A nanobody against a putative bacterial endonuclease

The starting design is a nanobody (VHH) of 112 residues, modelled against strands and a neighbouring helix of its target, a putative bacterial endonuclease. The target sequence may represent one domain of that protein. Every structure and binding outcome here is a computed prediction, and none has been measured.

Target sequence: MKIISMESPASNPYFVYILECADGTLYVGSTNDLKKRLKAHNGELPGGARYTSGRRPVQVRYAEECTGRGAALTREHELKKLSRANKLDLLSVRK

Starting design: EVQLVESGGGLVQAGGSLRLSCVASGISLSKIMVAWYRQPPGNERDWVATIYDDMINYADSVKGRFTVSRDNAKNTLYLQMNSLEPEDTATYYCWDVFNKIWGQGTLVTVSS

Modelled complex:
Amino acid sequence: MKIISMESPASNPYFVYILECADGTLYVGSTNDLKKRLKAHNGELPGGARYTSGRRPVQVRYAEECTGRGAALTREHELKKLSRANKLDLLSVRK
Amino acid sequence: EVQLVESGGGLVQAGGSLRLSCVASGISLSKIMVAWYRQPPGNERDWVATIYDDMINYADSVKGRFTVSRDNAKNTLYLQMNSLEPEDTATYYCWDVFNKIWGQGTLVTVSS
């Protein structure tokens, strides 16, 4: 008899995100566990980044779901190239 | 279709309190990252607070005065605003960070 598994909780999406740091600068990253990664950036868990650890608190200004790690890394690279003004355009802040 | 609808704005005296609501349809608030933003007259939208599961973060300017909460049964996000100041005057928006959807906004005016 074959046991049919329920949907796996491990099918988490990948994300690309932009953080605003306390000094107003922007940080681009990617992850498959956004909650854990954000806690790490703010020092609630280990594994943050040197850049953000000196500029806490940080908040998410942008997040985008990607269909896998490769897509997320490609998108992260694209977002890192954007000027500050163009990064902020992703938030529709100019409305 | 996912929609966010803010309500509860109005005119309040400085030092007063107000509770805003953000009602979601088409998606469960418990499964997404949602933020409160505000746009003062003639200015850009400023981040106020973010909630994601049990994680809640606040902008320094509102810490200790504003509280975010979520009622999953009503699919509603709340922003409790206490000790309001004229500088809190703005249109307040909720923002679905993953789906990139803004609500229509609700105006809060704090008079001195």

Residues are numbered sequentially along each chain, with no antibody scheme. The binder's CDR2 meets the helix: Y52 lies against target L34 and K35, M55 touches target L38, and D53 and D54 form salt bridges with target K35. In CDR3, V97 rests on target Y62 and A63, F98 on target F15, L34 and A63, and K100 on target Y62. M33 of CDR1 touches target L34 and V60. From the framework, Y37 hydrogen bonds to target R61, and W47 leans on target Q59.

Each variant is made from and compared with the parent, meaning the best design so far. All substitutions are in the binder.

1. Q: What verdict would you give I32→L for binding the target?
A: Neutral; predicted binding is flat. Neither side chain at this CDR1 position keeps a lasting contact with the target. The binder shifts, bringing its D54 into a salt bridge with target K39 and its R45 against the similarly charged target R94. These effects may offset each other. The starting design remains the parent.

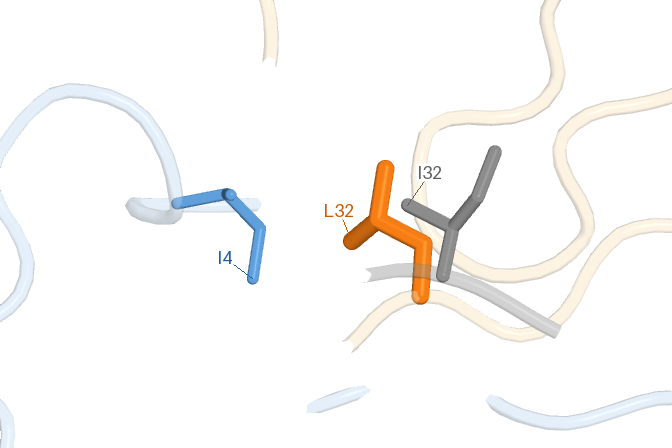
I32→L is shown with target I4, with the old side chain in gray, the new one in orange and the target in blue. Dashes in these pictures mark polar contacts in a single prediction; only those that persist from model to model count as bonds in the text.

2. Q: Suppose F98→Y were present. Would this nanobody become a poorer binder?
A: Yes, a far poorer one in the prediction. Phenylalanine sits against the nonpolar target residues F15, L34 and A63, whereas the tyrosine variant cannot be placed reliably. Tyrosine adds only a hydroxyl, which plausibly lacks room or a hydrogen bonding partner in this patch. F98 stays.

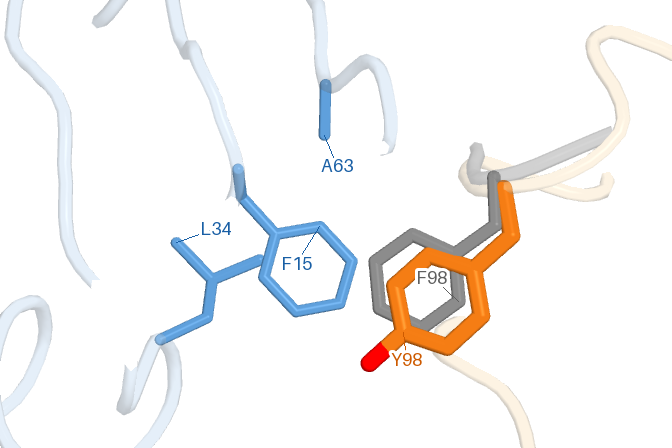
F98→Y is laid onto the parent's pose beside target F15, L34 and A63.

3. Q: How is the thermodynamic favourability of binding affected by D54→F?
A: It is predicted to go down. The parent's aspartate in CDR2 pairs with target K35, and with phenylalanine no dependable binding arrangement emerges. The substitution removes a charge and adds a large nonpolar ring together, so the lost salt bridge need not be the cause; the ring may simply suit this polar spot poorly. It is not kept.

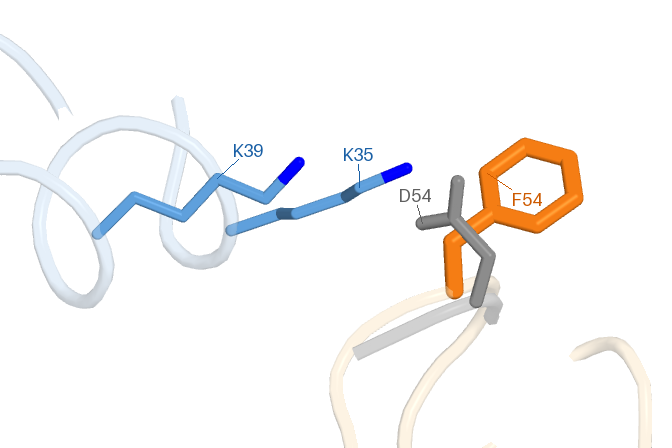
D54→F is laid onto the parent's pose beside target K35 and K39.

4. Q: What is your verdict on Y52→Q?
A: Strongly unfavourable; predicted binding falls a long way. In CDR2, tyrosine lies against L34 and K35 of the target helix, while the glutamine variant's position on the target is uncertain. A broad ring can cover both a leucine and the hydrocarbon stem of a lysine, which a slim polar amide probably cannot. Y52 stays.

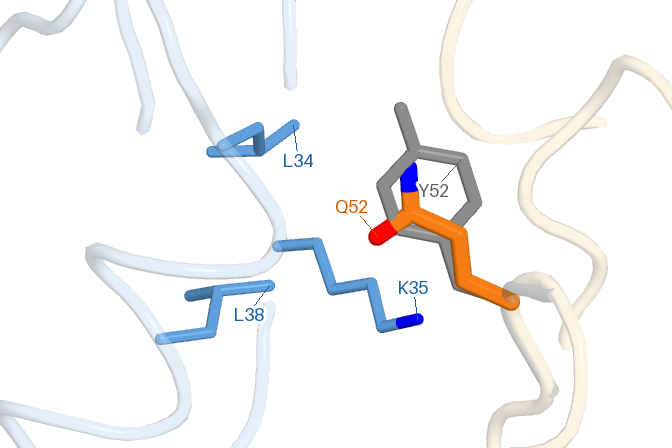
Y52→Q is overlaid on the parent's pose with target L34, K35 and L38.

5. Q: Suppose the binder carried F98→M. Would it bind more poorly?
A: No, it is predicted to be about as good as before. Methionine keeps the CDR3 contact with target F15 but loses those with L34 and A63, while the binder's D54 gains a salt bridge to target K39. A flexible, nonpolar chain may adapt well enough to stand in for the ring. With no clear gain, the parent is unchanged.

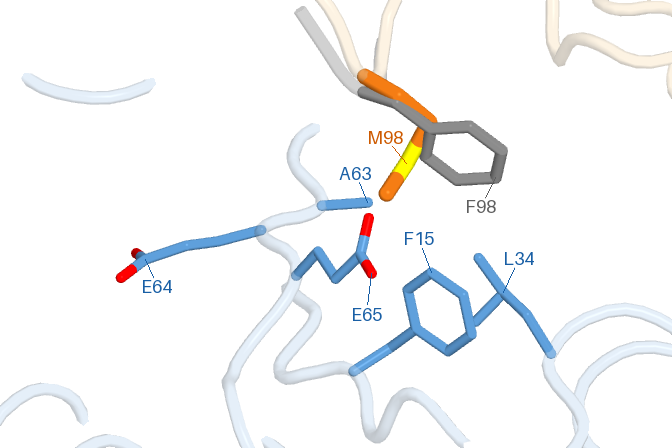
F98→M is shown with target F15, L34, A63, E64 and E65.

6. Q: What does F98→I do to the favourability of binding?
A: It goes down in the prediction. Phenylalanine's contacts with target F15, L34 and A63 give way to a complex too uncertain to interpret. Isoleucine is nonpolar, as methionine is, so the difficulty is probably shape: it branches close to the backbone and has less reach. The substitution is dropped.

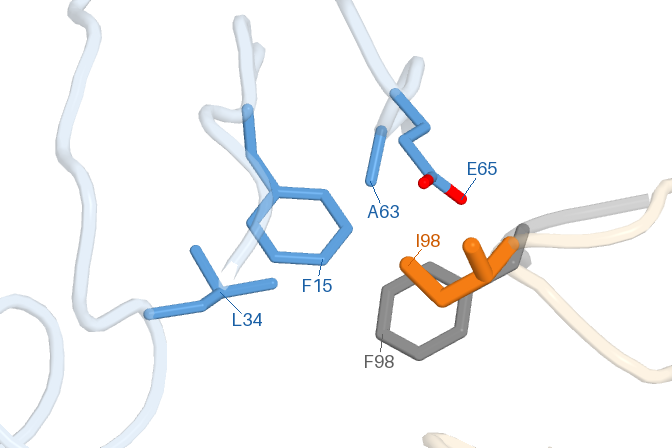
F98→I is shown with target F15, L34, A63 and E65.

7. Q: What verdict would you give T50→L?
A: Favourable; predicted binding goes up. Threonine at this CDR2 position has no persistent target contact, whereas leucine reaches target R61. The binder's N57 also comes against target Q59 and its W95 against target V93, although D54 loses its salt bridge to target K35. The larger nonpolar side chain may fill a gap and help seat the binder on the strands. This variant becomes the parent.

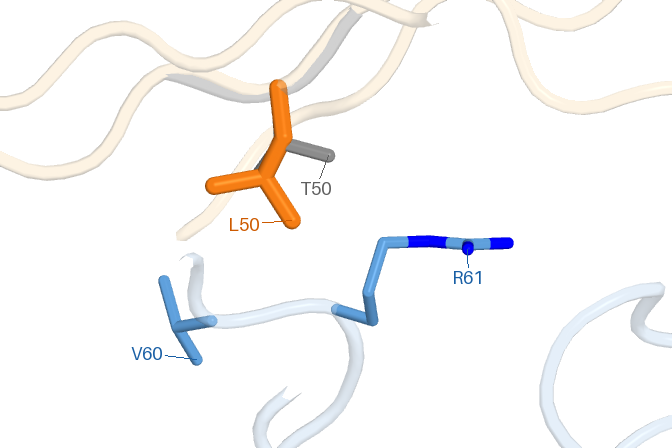
T50→L is shown with target V60 and R61, with the earlier binder laid onto the new pose.

8. Q: With D53→Y present, would the nanobody be a poorer binder?
A: No, its modelled binding is about the same. Aspartate in this CDR2 position both touches target K35 and forms a salt bridge with it. Tyrosine stays in contact without the charge pairing, suggesting that the salt bridge is dispensable or that the ring makes up for it. The parent keeps D53.

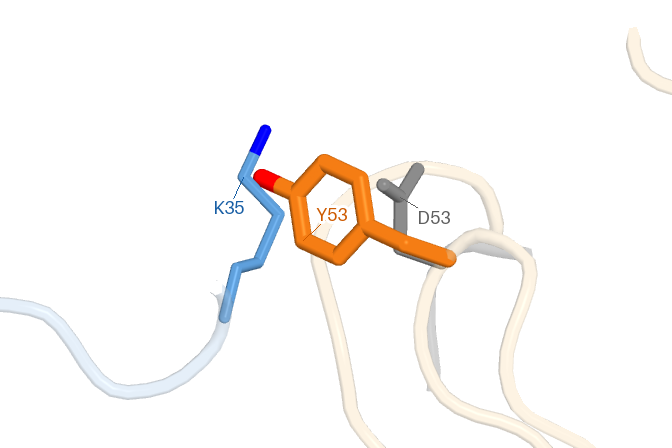
D53→Y is shown with target K35.

9. Q: How does the favourability of binding respond to K100→Y?
A: It is computed to fall. In the parent, this CDR3 lysine only grazes target Y62 and E64. Tyrosine instead meets target N12, with the whole binder in a different orientation, so the new contact is no simple addition to the old interface. The lysine's faint contacts do not explain the loss. K100 stays.

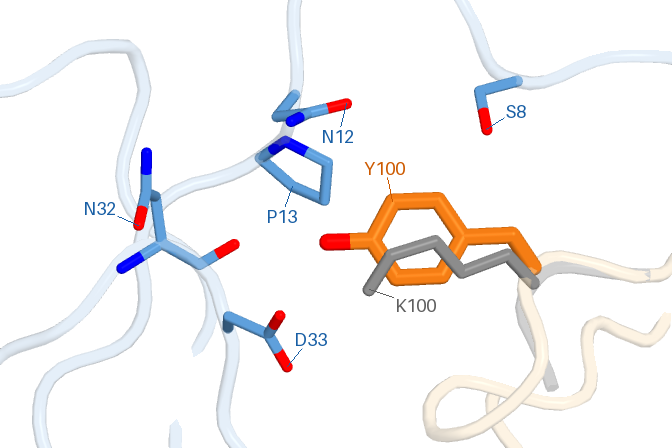
K100→Y is shown with target S8, N12, P13, N32 and D33, with the earlier binder laid onto the new pose.

10. Q: How would you judge F98→L for binding the target?
A: Strongly unfavourable; predicted binding drops steeply. The parent's ring touches target F15, L34 and A63, and the leucine variant finds no trustworthy fit. Leucine's forked end may be unable to copy either a flat ring or the flexible reach of methionine. The parent is unchanged.

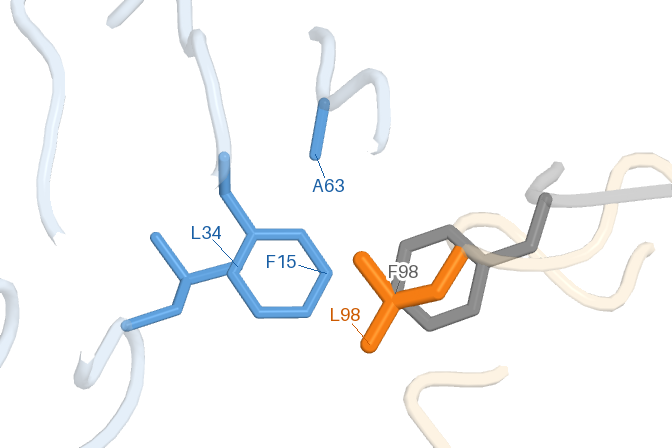
F98→L is shown with target F15, L34 and A63.

11. Q: Suppose V97→M were present. Would this make a poorer binder?
A: No, a better one, according to the prediction. In the current parent, this CDR3 valine only brushes target Y62 and A63, whereas methionine settles against both. Its longer side chain probably spans a distance to the strand that valine scarcely covers. The new parent carries T50→L + V97→M.

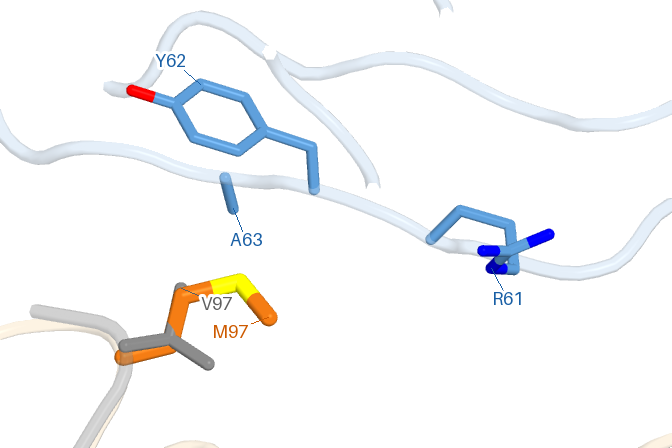
V97→M is shown with target R61, Y62 and A63.

12. Q: How is the thermodynamic favourability of binding affected by F98→P?
A: It is predicted to go down sharply. Phenylalanine now touches target F15, L34, A63 and E65, and proline holds none of these contacts. The binder shifts, and its Y52 leaves target L34, K35 and L38 for target F15. New contacts from D54 to target K35 and from M55 to target L34 do not compensate. Proline removes the aromatic ring and restricts the backbone, which may unsettle CDR3 and, through it, the seating of CDR2. F98 stays.

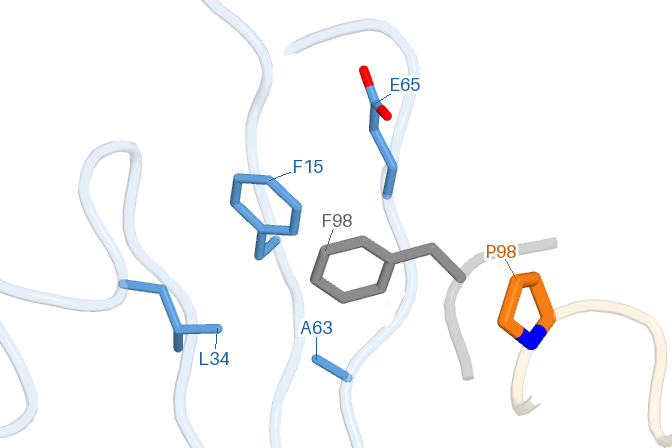
F98→P is shown with target F15, L34, A63 and E65.

13. Q: What verdict would you give D54→N?
A: Neutral; expected binding is flat. In this parent, aspartate forms a salt bridge with target K39, while asparagine makes no lasting target contact. The charge therefore seems to matter little. Together with the phenylalanine result, this suggests that being small and polar counts for more here. The parent retains D54.

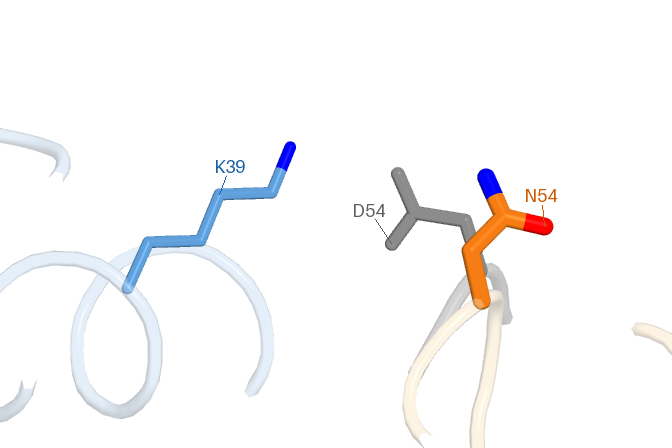
D54→N is shown with target K39.

14. Q: Suppose the binder carried M55→I. Would it bind more poorly?
A: No, it is predicted to bind better. Methionine in this CDR2 position touches target L38, while isoleucine reaches target K35, L38 and K39. The binder's M97 also gains target R61, though Y52 loses target L38. The compact, branched side chain may nestle between turns of the helix, against the leucine and the lysine stems. M55→I joins the parent.

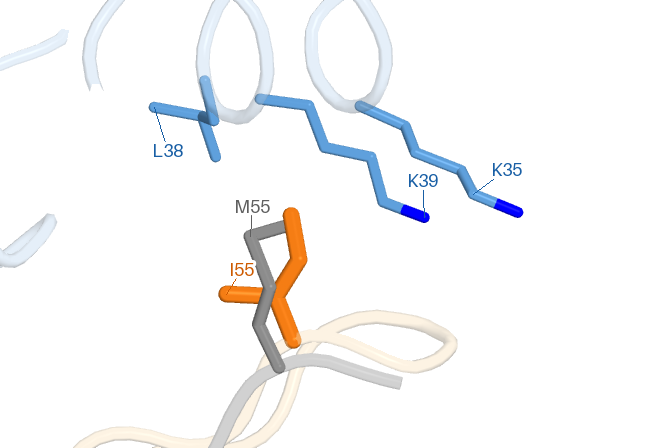
M55→I is shown with target K35, L38 and K39.

15. Q: What happens to the favourability of binding with N57→I?
A: It falls greatly in the prediction. This CDR2 asparagine rests against target Q59, and the isoleucine variant has no well-defined placement. An amide plausibly suits the neighbouring glutamine better than a branched hydrocarbon does, but that contact alone does not explain so large a loss. N57 stays.

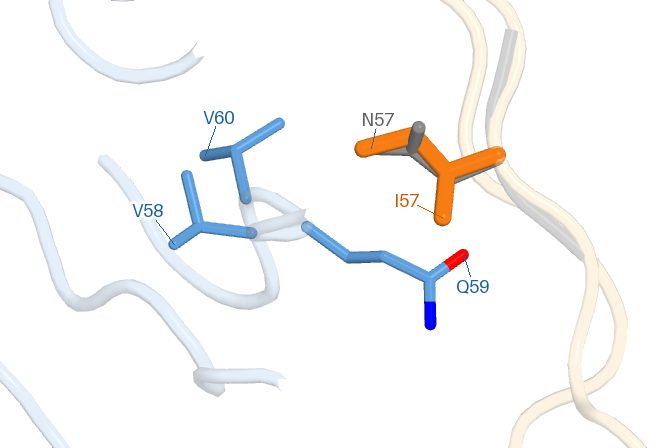
N57→I is laid onto the parent's pose beside target V58, Q59 and V60.

16. Q: What is your verdict on Y52→E?
A: Strongly unfavourable; predicted binding is much weaker. Tyrosine lies against target L34 and K35, whereas the glutamate variant cannot be positioned with any certainty. Glutamate could in principle pair with the lysine, yet it fares badly, as glutamine does. Both results suggest that the ring's broad surface is what matters. The parent is unchanged.

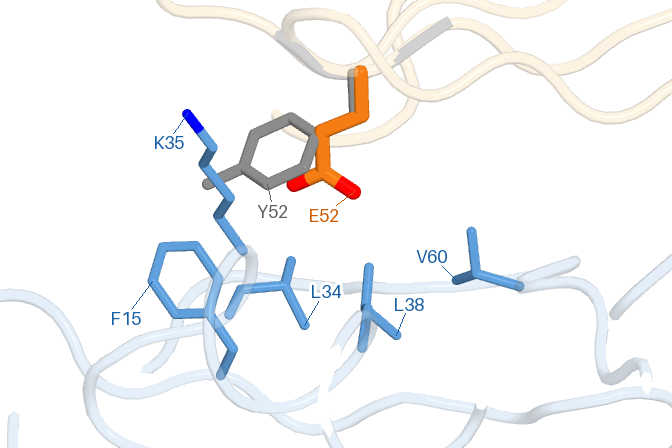
Y52→E is overlaid on the parent's pose with target F15, L34, K35, L38 and V60.

The best design overall carries T50→L + M55→I + V97→M. It is predicted to bind far better than the starting design, and its interface is modelled with confidence.

Final design: EVQLVESGGGLVQAGGSLRLSCVASGISLSKIMVAWYRQPPGNERDWVALIYDDIINYADSVKGRFTVSRDNAKNTLYLQMNSLEPEDTATYYCWDMFNKIWGQGTLVTVSS

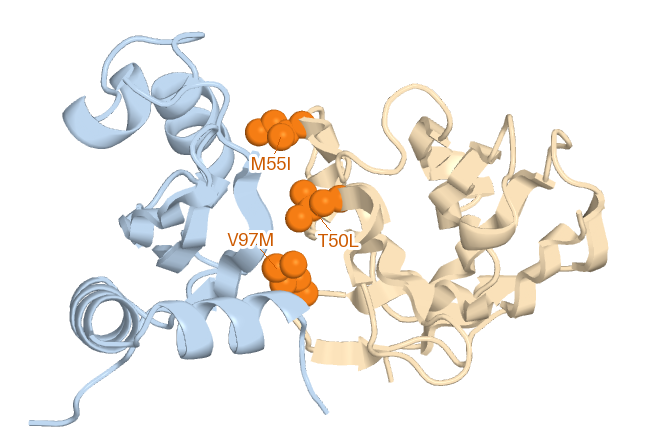
The whole final complex shows the target in pale blue and the binder in pale orange, with side chains that differ from the start as orange spheres.

What does this target want from a binder? The predictions favour well-fitted, largely nonpolar contact across its helix and strands. Two binder rings appear to carry the interface: Y52 against target L34 and K35, and F98 against target F15, L34, A63 and E65. Around them, the predictions favour leucine at 50, which finally rests on target V60, isoleucine at 55 along the helix, and methionine at 97 across target R61, Y62 and A63.

They also favour keeping the binder's N57 beside target Q59, its K100, which hydrogen bonds to target Y62 in the final design, and a small polar residue at 54. The salt bridges from 53 and 54 each appear replaceable when tested separately. The choices to avoid, on these predictions, are glutamine or glutamate at 52, phenylalanine at 54, isoleucine at 57, tyrosine at 100, and tyrosine, isoleucine, leucine or proline at 98, where methionine is the only tolerated replacement among those tried. A nonpolar side chain is expected to help only where its length and shape match the target surface it faces.